Changes to an antibody Fv at a mixed charged and apolar site on a PASTA domain

The target was a PASTA domain-containing protein from Acidimicrobiales, a small domain whose binding site posed a mixed chemical problem. Along its strands, a basic and an acidic side chain lay close to serines and to aliphatic residues, and the adjoining loops added prolines, an asparagine and another acid. A binder therefore had to answer opposite charges, satisfy polar groups and cover greasy patches, all within one small surface. No laboratory measurements entered this work; structures and binding outcomes alike were computed.

The target sequence was: MEGLREADAVAALTDIDLEVNVRAESLPAFSPNDGRVISQSPTPDSEVDLGTRVTIVIGRAEDPNG

The starting antibody Fv, heavy chain then light chain, was: VH: QVQLQQSGPGLVKPSQTLSLTCGISGDSISSDNVSWNWLRQSPSRGLEWLGRTFVGIDVGNDYAVSMKSRITINPDTSRNQFSLQLNSVTPEDTAVYYCARRSISLSEEDPGGLGVWGRGTLVTVSS VL: QSVLTQPPSASGTPGQRVTISCSGSSSNIGIGDVNWYQQVPGKPPKLLIYYDDERPSGVSDRFSGSKSGTSASLAISGLQSEDEADYYCEAWDYKRSQLVFGGGTKLTVL

In silico complex, binder last:
Amino acid sequence: MEGLREADAVAALTDIDLEVNVRAESLPAFSPNDGRVISQSPTPDSEVDLGTRVTIVIGRAEDPNG
Amino acid sequence: QVQLQQSGPGLVKPSQTLSLTCGISGDSISSDNVSWNWLRQSPSRGLEWLGRTFVGIDVGNDYAVSMKSRITINPDTSRNQFSLQLNSVTPEDTAVYYCARRSISLSEEDPGGLGVWGRGTLVTVSS
Amino acid sequence: QSVLTQPPSASGTPGQRVTISCSGSSSNIGIGDVNWYQQVPGKPPKLLIYYDDERPSGVSDRFSGSKSGTSASLAISGLQSEDEADYYCEAWDYKRSQLVFGGGTKLTVL
């Protein structure tokens, strides 16, 4: 799911019956990763059972005006 | 195995600039999804975050509100190190200064948070 | 006055379970994740818990974290004498655009 916007990643994971846990990390102002998935667990290449919890980390860019 | 080596003077006179350097081994300062941080600790103020720099895909600096007017953090990619400069110091700036690496990974081998710290440098600001 | 509030001290006896609280606000713990650090005198802090409840490799499963609303808790089960240390909570504060810490809790093992 890396690089997807949060809503798209959650929808894609939910559509295949996975549970989604969302975490966030602060990024610099103007980050190209604002609102996007920057890490996930299990990794994207993993084979997982239905109902498995996938944790995604969403970037949150800081406000350039403070 | 990532390690951080701090260097710099332990004594600085009031009104001067405090300068410290943090060398990085076992990782690149340009690593994606990693920030390079400075912190300090004193009995009166406890642990304080001073600021961070990102060098990889994300680029930028953030500084603590109380430090913004006096602080600069500079990465040096050619030397794989980053520095702290704190201008116009007073005795209130006396503390142990730490550099630290923050990952935004979910792996237990490269955990999120401040997972790697330098050993600390006591800096005394005194006449 | 630290942005995150911790009790200044905690105590327990060997084998018991101890919890350390961390109280924040809607601009930090309420919308973000909490990390916890252990500090033994003379050494830098050591990461114990990240993303509220995850443990780095090499950290005992006797340590666990939890979060509810704007508060977080670190639990230490099977208390041992080497757990005697200072413990700090940490979160990013989105109003201040900075990391903020608790004032620390000195844990004594009786």
């Amino acid at each position: 799911m890396e690089g997807l916007r949060e809503a798209d990643a959650v929808a894609a994971l939910t559509d295949i019956d996975l549970e989604v846990n969302v975490r966030a990390e602060s990024l610099p102002a103007f980050s190209p990763n604002d609102g996007r998935v920057i890490s996930q667990s299990p990794t994207p290449d993993s084979e997982v059972d239905l109902g498995t919890r996938v944790t995604i980390v969403i970037g949150r860019a800081e406000d350039p005006n403070g | 195995q990532v390690q951080l080596q701090q260097s710099g003077p332990g004594l600085v006179k009031p009104s001067q600039t405090l300068s410290l350097t943090c060398g990085i081994s076992g990782d690149s300062i340009s690593s994606d999804n990693v920030s390079w941080n400075w912190l300090r600790q004193s009995p009166s103020r406890g642990l304080e975050w001073l600021g961070r720099t990102f060098v990889g895909i994300d680029v930028g600096n953030d500084y603590a509100v109380s430090m913004k007017s006096r602080i600069t953090i500079n990465p040096d990619t050619s030397r794989n190190q980053f520095s702290l400069q704190l201008n116009s110091v007073t005795p209130e700036d006396t503390a142990v200064y730490y550099c630290a690496r923050r990952s935004i990974s979910l792996s237990e081998e490269d955990p999120g948070g401040l997972g790697v710290w330098g050993r600390g440098t006591l800096v005394t600001v005194s006449s | 006055q630290s942005v995150l509030t911790q009790p200044p001290s905690a105590s327990g006896t060997p084998g018991q379970r101890v919890t350390i609280s961390c109280s924040g606000s809607s601009s930090n713990i309420g919308i973000g994740d909490v990390n916890w650090y252990q500090q033994v005198p003379g050494k830098p802090p050591k990461l114990l818990i990240y993303y509220d409840d995850e443990r780095p490799s090499g950290v005992s499963d006797r340590f666990s974290g939890s979060k509810s609303g704007t508060s977080a808790s670190l639990a230490i089960s099977g208390l041992q004498s080497e757990d005697e240390a200072d413990y700090y909570c940490e979160a990013w504060d989105y109003k201040r655009s900075q990391l903020v810490f608790g004032g620390g809790t000195k844990l004594t093992v009786l």

Residues are numbered sequentially along each chain, not by an antibody scheme. The prefixes H: and L: mark the binder's heavy and light chains; residues without a prefix belong to the target.

In the starting model the heavy chain covered the apolar side of the site. H:F54 in CDR-H2 packed on L27 and P28, and in CDR-H3 H:I104 packed on E25 and I38 while H:L106 lay against Q40, S41, T55 and V57. H:R52 hydrogen-bonded to S26, and H:R102 formed a salt bridge with E25. The light chain surrounded R23 with three acids, L:D33, L:D52 and L:D53, and with L:Y51, which also contacted E25 and V57. In CDR-L3, L:W92 and L:S97 reached E62, and L:Y94 packed on S26 and R60.

1. The first design combined H:L106F in CDR-H3, L:I31K in CDR-L1 and L:Y94L in CDR-L3. With all three introduced, the complex with the target was predicted to be weaker, and the starting design remained the running best. Before the edits, H:L106 packed on Q40, S41, T55 and V57, L:I31 made a backbone hydrogen bond to R60, and L:Y94 packed on S26 and R60. The variant's complex was not modelled reliably enough to read its new contacts. Lysine at L:31 would bring positive charge towards R60, a possible source of repulsion, but the three effects could not be separated.

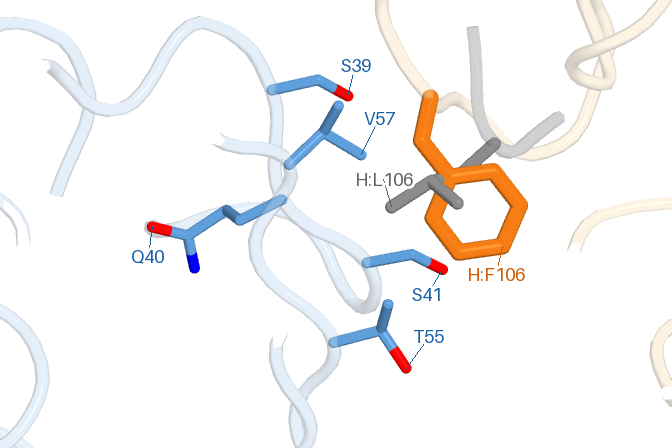
Close-up of H:L106F, with the old side chain in gray, the new one in orange and target residues S39, Q40, S41, T55 and V57 in blue. These views use one predicted model apiece and draw its polar contacts as dashes; the description keeps to bonds found in a majority of the models.

2. The second design carried L:Y94F alone. This variant was predicted to bind the target less avidly than the running best, which was kept. L:Y94 sat in CDR-L3 against S26 and R60, and the edit removed only its hydroxyl while keeping the aromatic ring. Since S26 and R60 are both polar, a less polar ring may have suited them less well. That remained an inference, as the model gave no dependable placement for the phenylalanine.

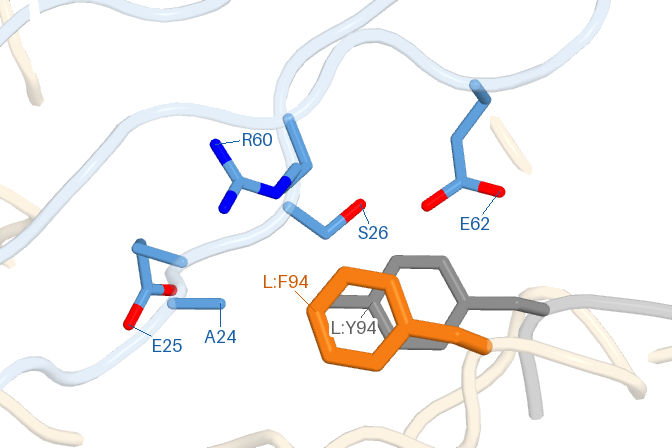
Close-up of L:Y94F with target residues A24, E25, S26, R60 and E62.

3. The third design made the opposite exchange in CDR-H2, H:F54Y, adding a hydroxyl to an aromatic ring. Under this edit, interaction with the target was predicted to be disfavoured, and the running best stood. H:F54 packed on L27 and P28, an apolar pair well matched to a plain hydrocarbon ring. The added polar group probably gained little there, although no trustworthy pose was available to show where the tyrosine went.

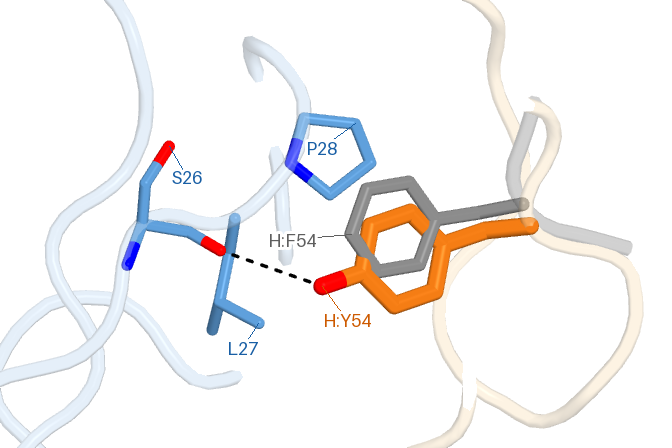
Close-up of H:F54Y with target residues S26, L27 and P28.

4. The fourth design replaced the CDR-L3 tryptophan with a smaller aromatic residue, L:W92Y. By prediction, the binder with this edit underperformed the running best by a large margin and was set aside. L:W92 had both packed on and hydrogen-bonded to S26 and E62. Tyrosine is aromatic and can also hydrogen-bond, so the loss of tryptophan's larger surface was the likelier cause. The replacement's own contacts could not be read with confidence.

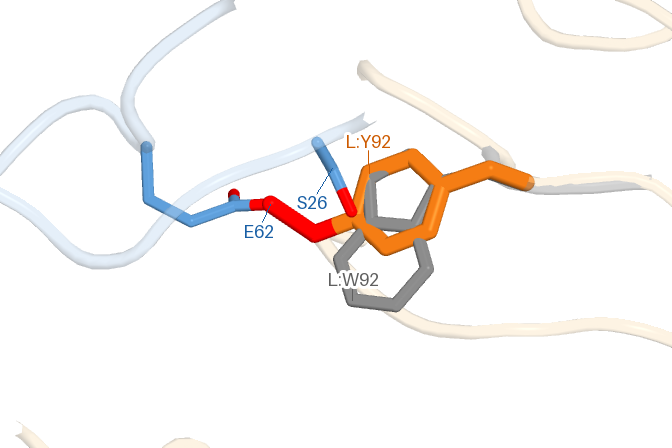
Close-up of L:W92Y with target residues S26 and E62.

5. The fifth design removed one of the acids facing R23, through L:D52S in CDR-L2. Judged against the running best, the edit was predicted to confer essentially no change in binding, and it was not carried forward. L:D52 had packed on R23 and formed a salt bridge with it, whereas the serine held no lasting contact with the target. L:D33 and L:D53 still offered negative charge to R23, which may explain why the loss was tolerated. Elsewhere, L:I31 gained packing on P64 and L:Y94 on D63, while H:R52 lost its hydrogen bond to the backbone of S26, and H:F54 and H:D58 lost packing on L27.

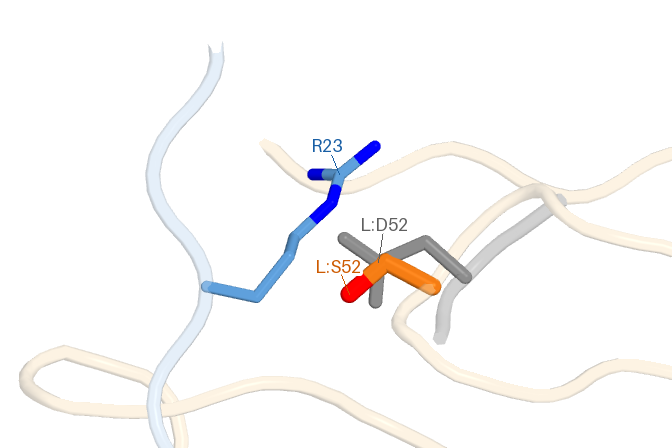
Close-up of L:D52S with target residue R23.

6. The sixth design returned to CDR-L3 with L:Y94K. With lysine introduced, the complex was predicted to be about as tight as before, and the running best was retained. The tyrosine's packing on S26 and R60 gave way to a marginal contact with E62. Attraction between lysine and that acid could have offset some of the lost packing, though so slight a contact was weak evidence for it.

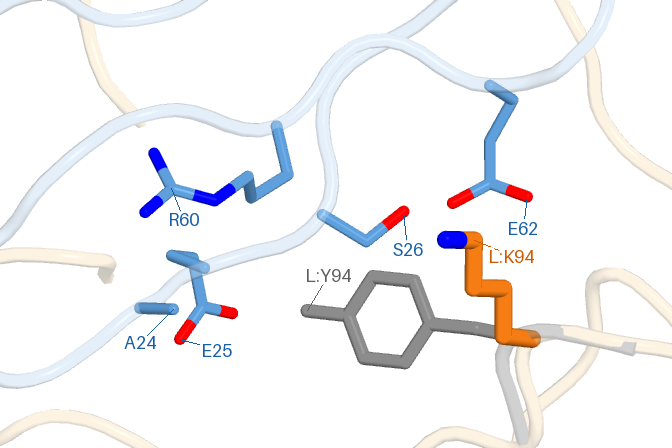
Close-up of L:Y94K with target residues A24, E25, S26, R60 and E62.

7. The seventh design trimmed a CDR-H2 side chain through H:V59A. This variant was predicted to bind the target more avidly than the running best, and it became the new running best. Residue 59 itself explained little, since valine and alanine alike only grazed P28. The differences lay nearby: H:N33 gained a hydrogen bond to the backbone of I38, H:I57 packed on P32, and H:D58 packed on N33 instead of P28. L:D33 lost its hydrogen bond to the backbone of A24. The smaller side chain may have let the loop settle differently.

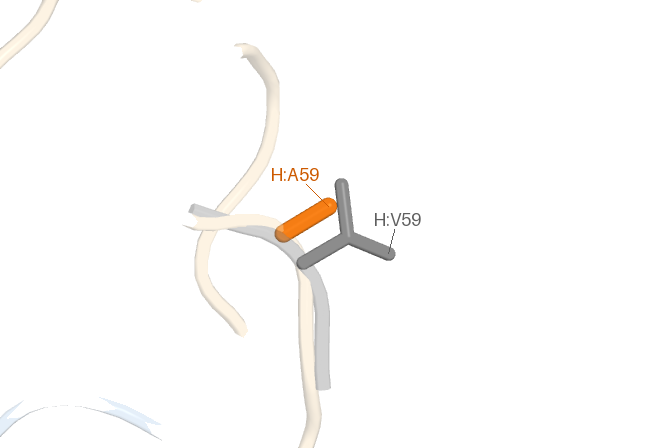
Close-up of H:V59A, where no target residue is close enough to be drawn.

8. The eighth design combined H:R52K and H:G60R in CDR-H2 with L:D52E in CDR-L2. Under these edits, interaction with the target was predicted to be strongly disfavoured, and the running best was unchanged. H:R52 had packed on S26 and hydrogen-bonded to both its side chain and its backbone, H:G60 had only brushed P28, and L:D52 had paired with R23. Lysine and glutamate preserved the charges of the residues they replaced, whereas H:G60R put a large cation where there had been no side chain. That bulk was a plausible problem, but the model was too uncertain to assign blame.

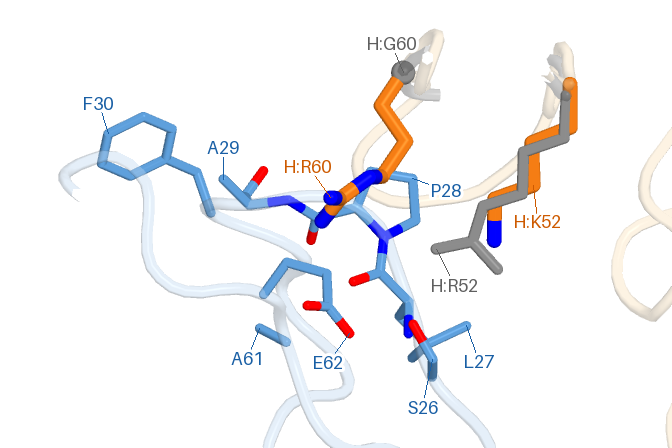
Close-up of H:R52K and H:G60R, with the variant laid onto the earlier design's pose and target residues S26, L27, P28, A29, F30, A61 and E62 drawn.

9. The ninth design placed L:Y94F in the running best that now carried H:A59. The binder with this edit was again predicted to underperform the running best, and it was dropped. Here the new contacts could be read: phenylalanine packed on S26 and R60 just as tyrosine had. The only other listed change was that L:D33 came close to E25, placing two negative charges near each other. The contacts at position 94 therefore did not account for the loss.

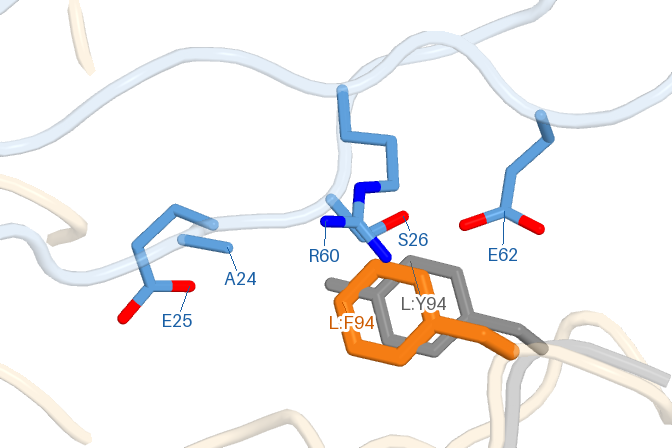
Close-up of L:Y94F in the later background, with target residues A24, E25, S26, R60 and E62.

10. The tenth design changed three CDR-H2 residues together: H:F54I, H:D58L and H:A59G. Judged against the running best, the set was predicted to confer much poorer binding, and it was rejected. H:F54 had covered L27 and P28, while H:D58 had packed on L27 and N33 and hydrogen-bonded to S31 and N33. Leucine cannot form side-chain hydrogen bonds, so those to S31 and N33 would have been lost. How much the other two edits contributed was unclear, because no reliable pose emerged.

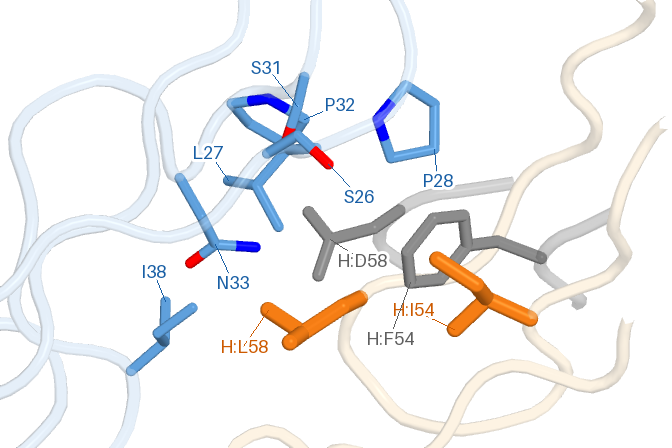
Close-up of H:F54I and H:D58L with target residues S26, L27, P28, S31, P32, N33 and I38.

11. The eleventh design joined H:F54Q in CDR-H2 to L:I31L in CDR-L1 and L:Y94F in CDR-L3. With these edits introduced, the complex was predicted to be far weaker, and the running best held. H:F54Q exchanged an aromatic ring for a polar amide against apolar L27 and P28, a poor chemical match. L:I31 had touched R60 through its backbone, so its side chain was not evidently central. The model did not resolve the new contacts, and the share due to each edit stayed unknown.

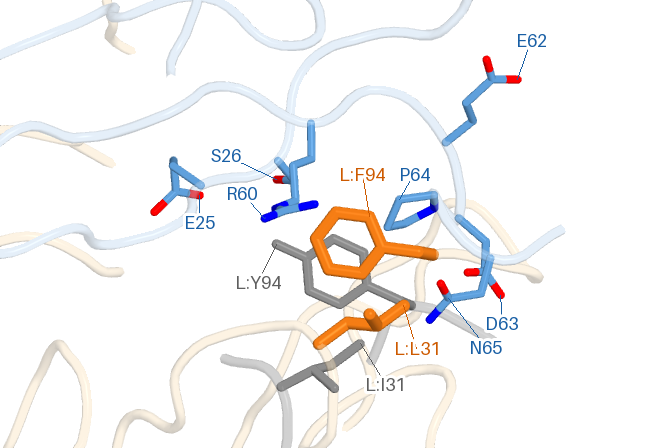
Close-up of L:I31L and L:Y94F with target residues E25, S26, R60, E62, D63, P64 and N65.

12. The twelfth design tried H:F54Y in the background containing H:A59. This variant was likewise predicted to bind less avidly than the running best, which was kept. Tyrosine retained the packing on L27 and P28 and even added a hydrogen bond to the backbone of S26. Across the interface, however, L:Y51 lost both its packing on E25 and its hydrogen bond to that residue. Those losses may have outweighed the local gain.

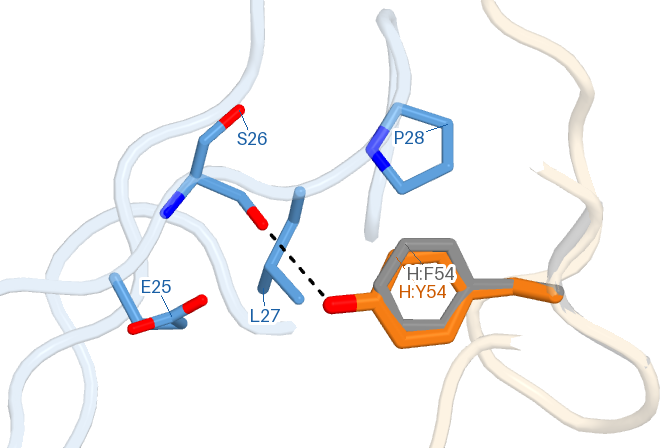
Close-up of H:F54Y in the later background, with target residues E25, S26, L27 and P28.

13. The thirteenth design combined H:D58N in CDR-H2, H:I104P in CDR-H3 and L:Y94D in CDR-L3. Under the three edits, interaction with the target was predicted to be favoured, and the design became the running best. H:N58 kept the hydrogen bond to S31 but lost the one to N33 and its packing on L27 and N33. H:P104 still packed on I38 and made a backbone hydrogen bond to S39, but no longer packed on E25. L:D94 came only marginally near E62, giving up the packing on S26 and R60. H:N33 exchanged its hydrogen bond to the backbone of I38 for packing on I38 and a hydrogen bond to N33. The contacts did not show which edit mattered.

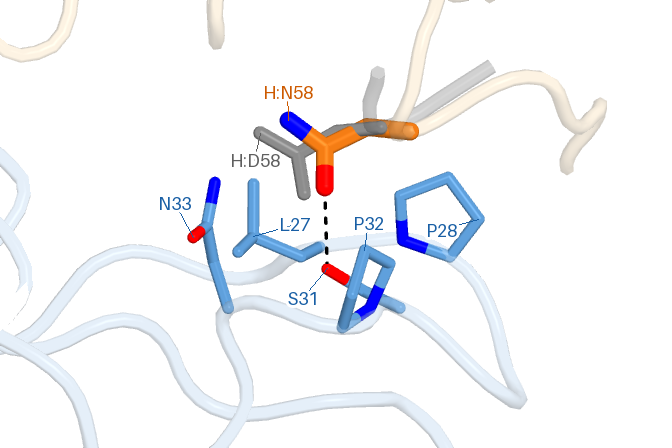
Close-up of H:D58N with target residues L27, P28, S31, P32 and N33.

14. The fourteenth design carried H:A59S and H:G60A in CDR-H2 and L:Y51R in CDR-L2. The binder with these edits was predicted to underperform the running best and was not carried forward. H:S59 held no lasting contact, while H:A60 gained packing on P28 and H:N33 gained packing on L27. L:R51 formed a salt bridge with E25, but tyrosine's contacts with R23 and V57 disappeared, as did the salt bridge between L:D53 and R23. Placing a second positive charge near R23 was probably unfavourable, though the edits were not tested apart.

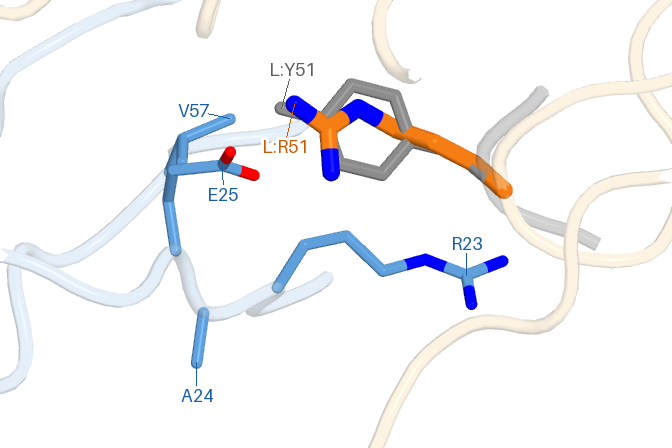
Close-up of L:Y51R with target residues R23, A24, E25 and V57.

15. The fifteenth design combined H:P104I and H:G112P in CDR-H3 with L:D33N in CDR-L1. Judged against the running best, the set was predicted to confer improved binding, and it was carried forward. H:I104, a return to the original residue, packed on E25 and I38 but gave up proline's backbone hydrogen bond to S39. H:P112 only skimmed E25. L:N33 replaced a salt bridge with R23 by a hydrogen bond to it, and added another to the backbone of A24. H:N58 regained packing on L27 and a hydrogen bond to N33, whereas H:L106 lost its packing on Q40. An amide can hydrogen-bond without charge, which may have suited this spot beside both R23 and E25, but the gain belonged to the set.

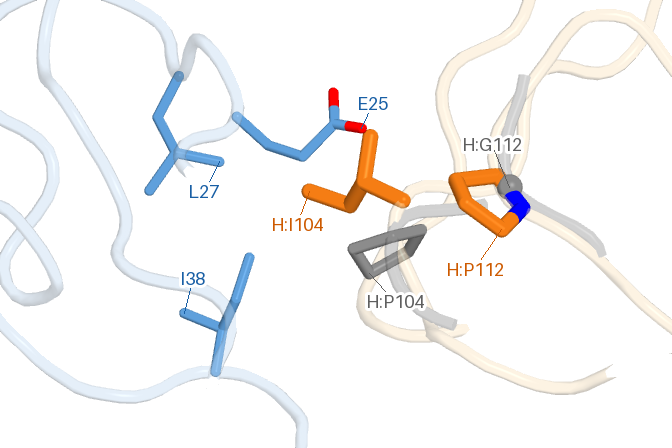
Close-up of H:P104I and H:G112P with target residues E25, L27 and I38.

The fifteenth design was the overall best, predicted to bind far better than the starting design, with moderate confidence in its modelled interface. It differed from the start by H:V59A, H:D58N, H:G112P, L:D33N and L:Y94D. Whether it binds in reality is unknown.

The final sequence, heavy chain then light chain, was: VH: QVQLQQSGPGLVKPSQTLSLTCGISGDSISSDNVSWNWLRQSPSRGLEWLGRTFVGINAGNDYAVSMKSRITINPDTSRNQFSLQLNSVTPEDTAVYYCARRSISLSEEDPPGLGVWGRGTLVTVSS VL: QSVLTQPPSASGTPGQRVTISCSGSSSNIGIGNVNWYQQVPGKPPKLLIYYDDERPSGVSDRFSGSKSGTSASLAISGLQSEDEADYYCEAWDDKRSQLVFGGGTKLTVL

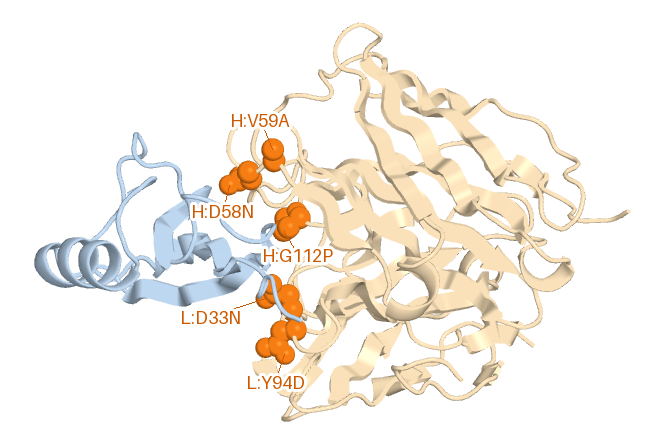
The whole final complex, with the target in pale blue, the binder in pale orange and the side chains that differ from the start shown as orange spheres.

Taken together, the predictions favored an aromatic, fully apolar side chain at H:54 against L27 and P28: tyrosine lost ground in both backgrounds, and isoleucine and glutamine appeared only in much poorer combinations. They also favored tryptophan at L:92, beside S26 and E62, where tyrosine alone was costly. At H:59 alanine was preferred to valine; glycine and serine there occurred only in losing sets, so their own effects remain open. H:58 seemed to need a polar side chain for S31 and N33. Asparagine served in the final design, while leucine failed in company with other edits.

Around R23, the predictions favored acids and hydrogen-bonding groups, with some redundancy: serine was tolerated at L:52, and asparagine at L:33 belonged to an improved set. L:Y51 is best kept, and added positive charge there best avoided, though arginine was tried only alongside other edits. At L:94, phenylalanine was unfavourable twice, lysine was neutral, and aspartate appeared in a winning combination, so a polar or charged residue is the safer choice, for reasons the contacts leave unclear. Aliphatic residues at H:104 and H:106 covered I38 and V57, although proline at H:104 was also accommodated within an improved set. H:R52 on S26, H:R102 on E25 and L:S97 on E62 are sensible contacts to preserve, but the last two were never varied, and H:R52 was changed only in company.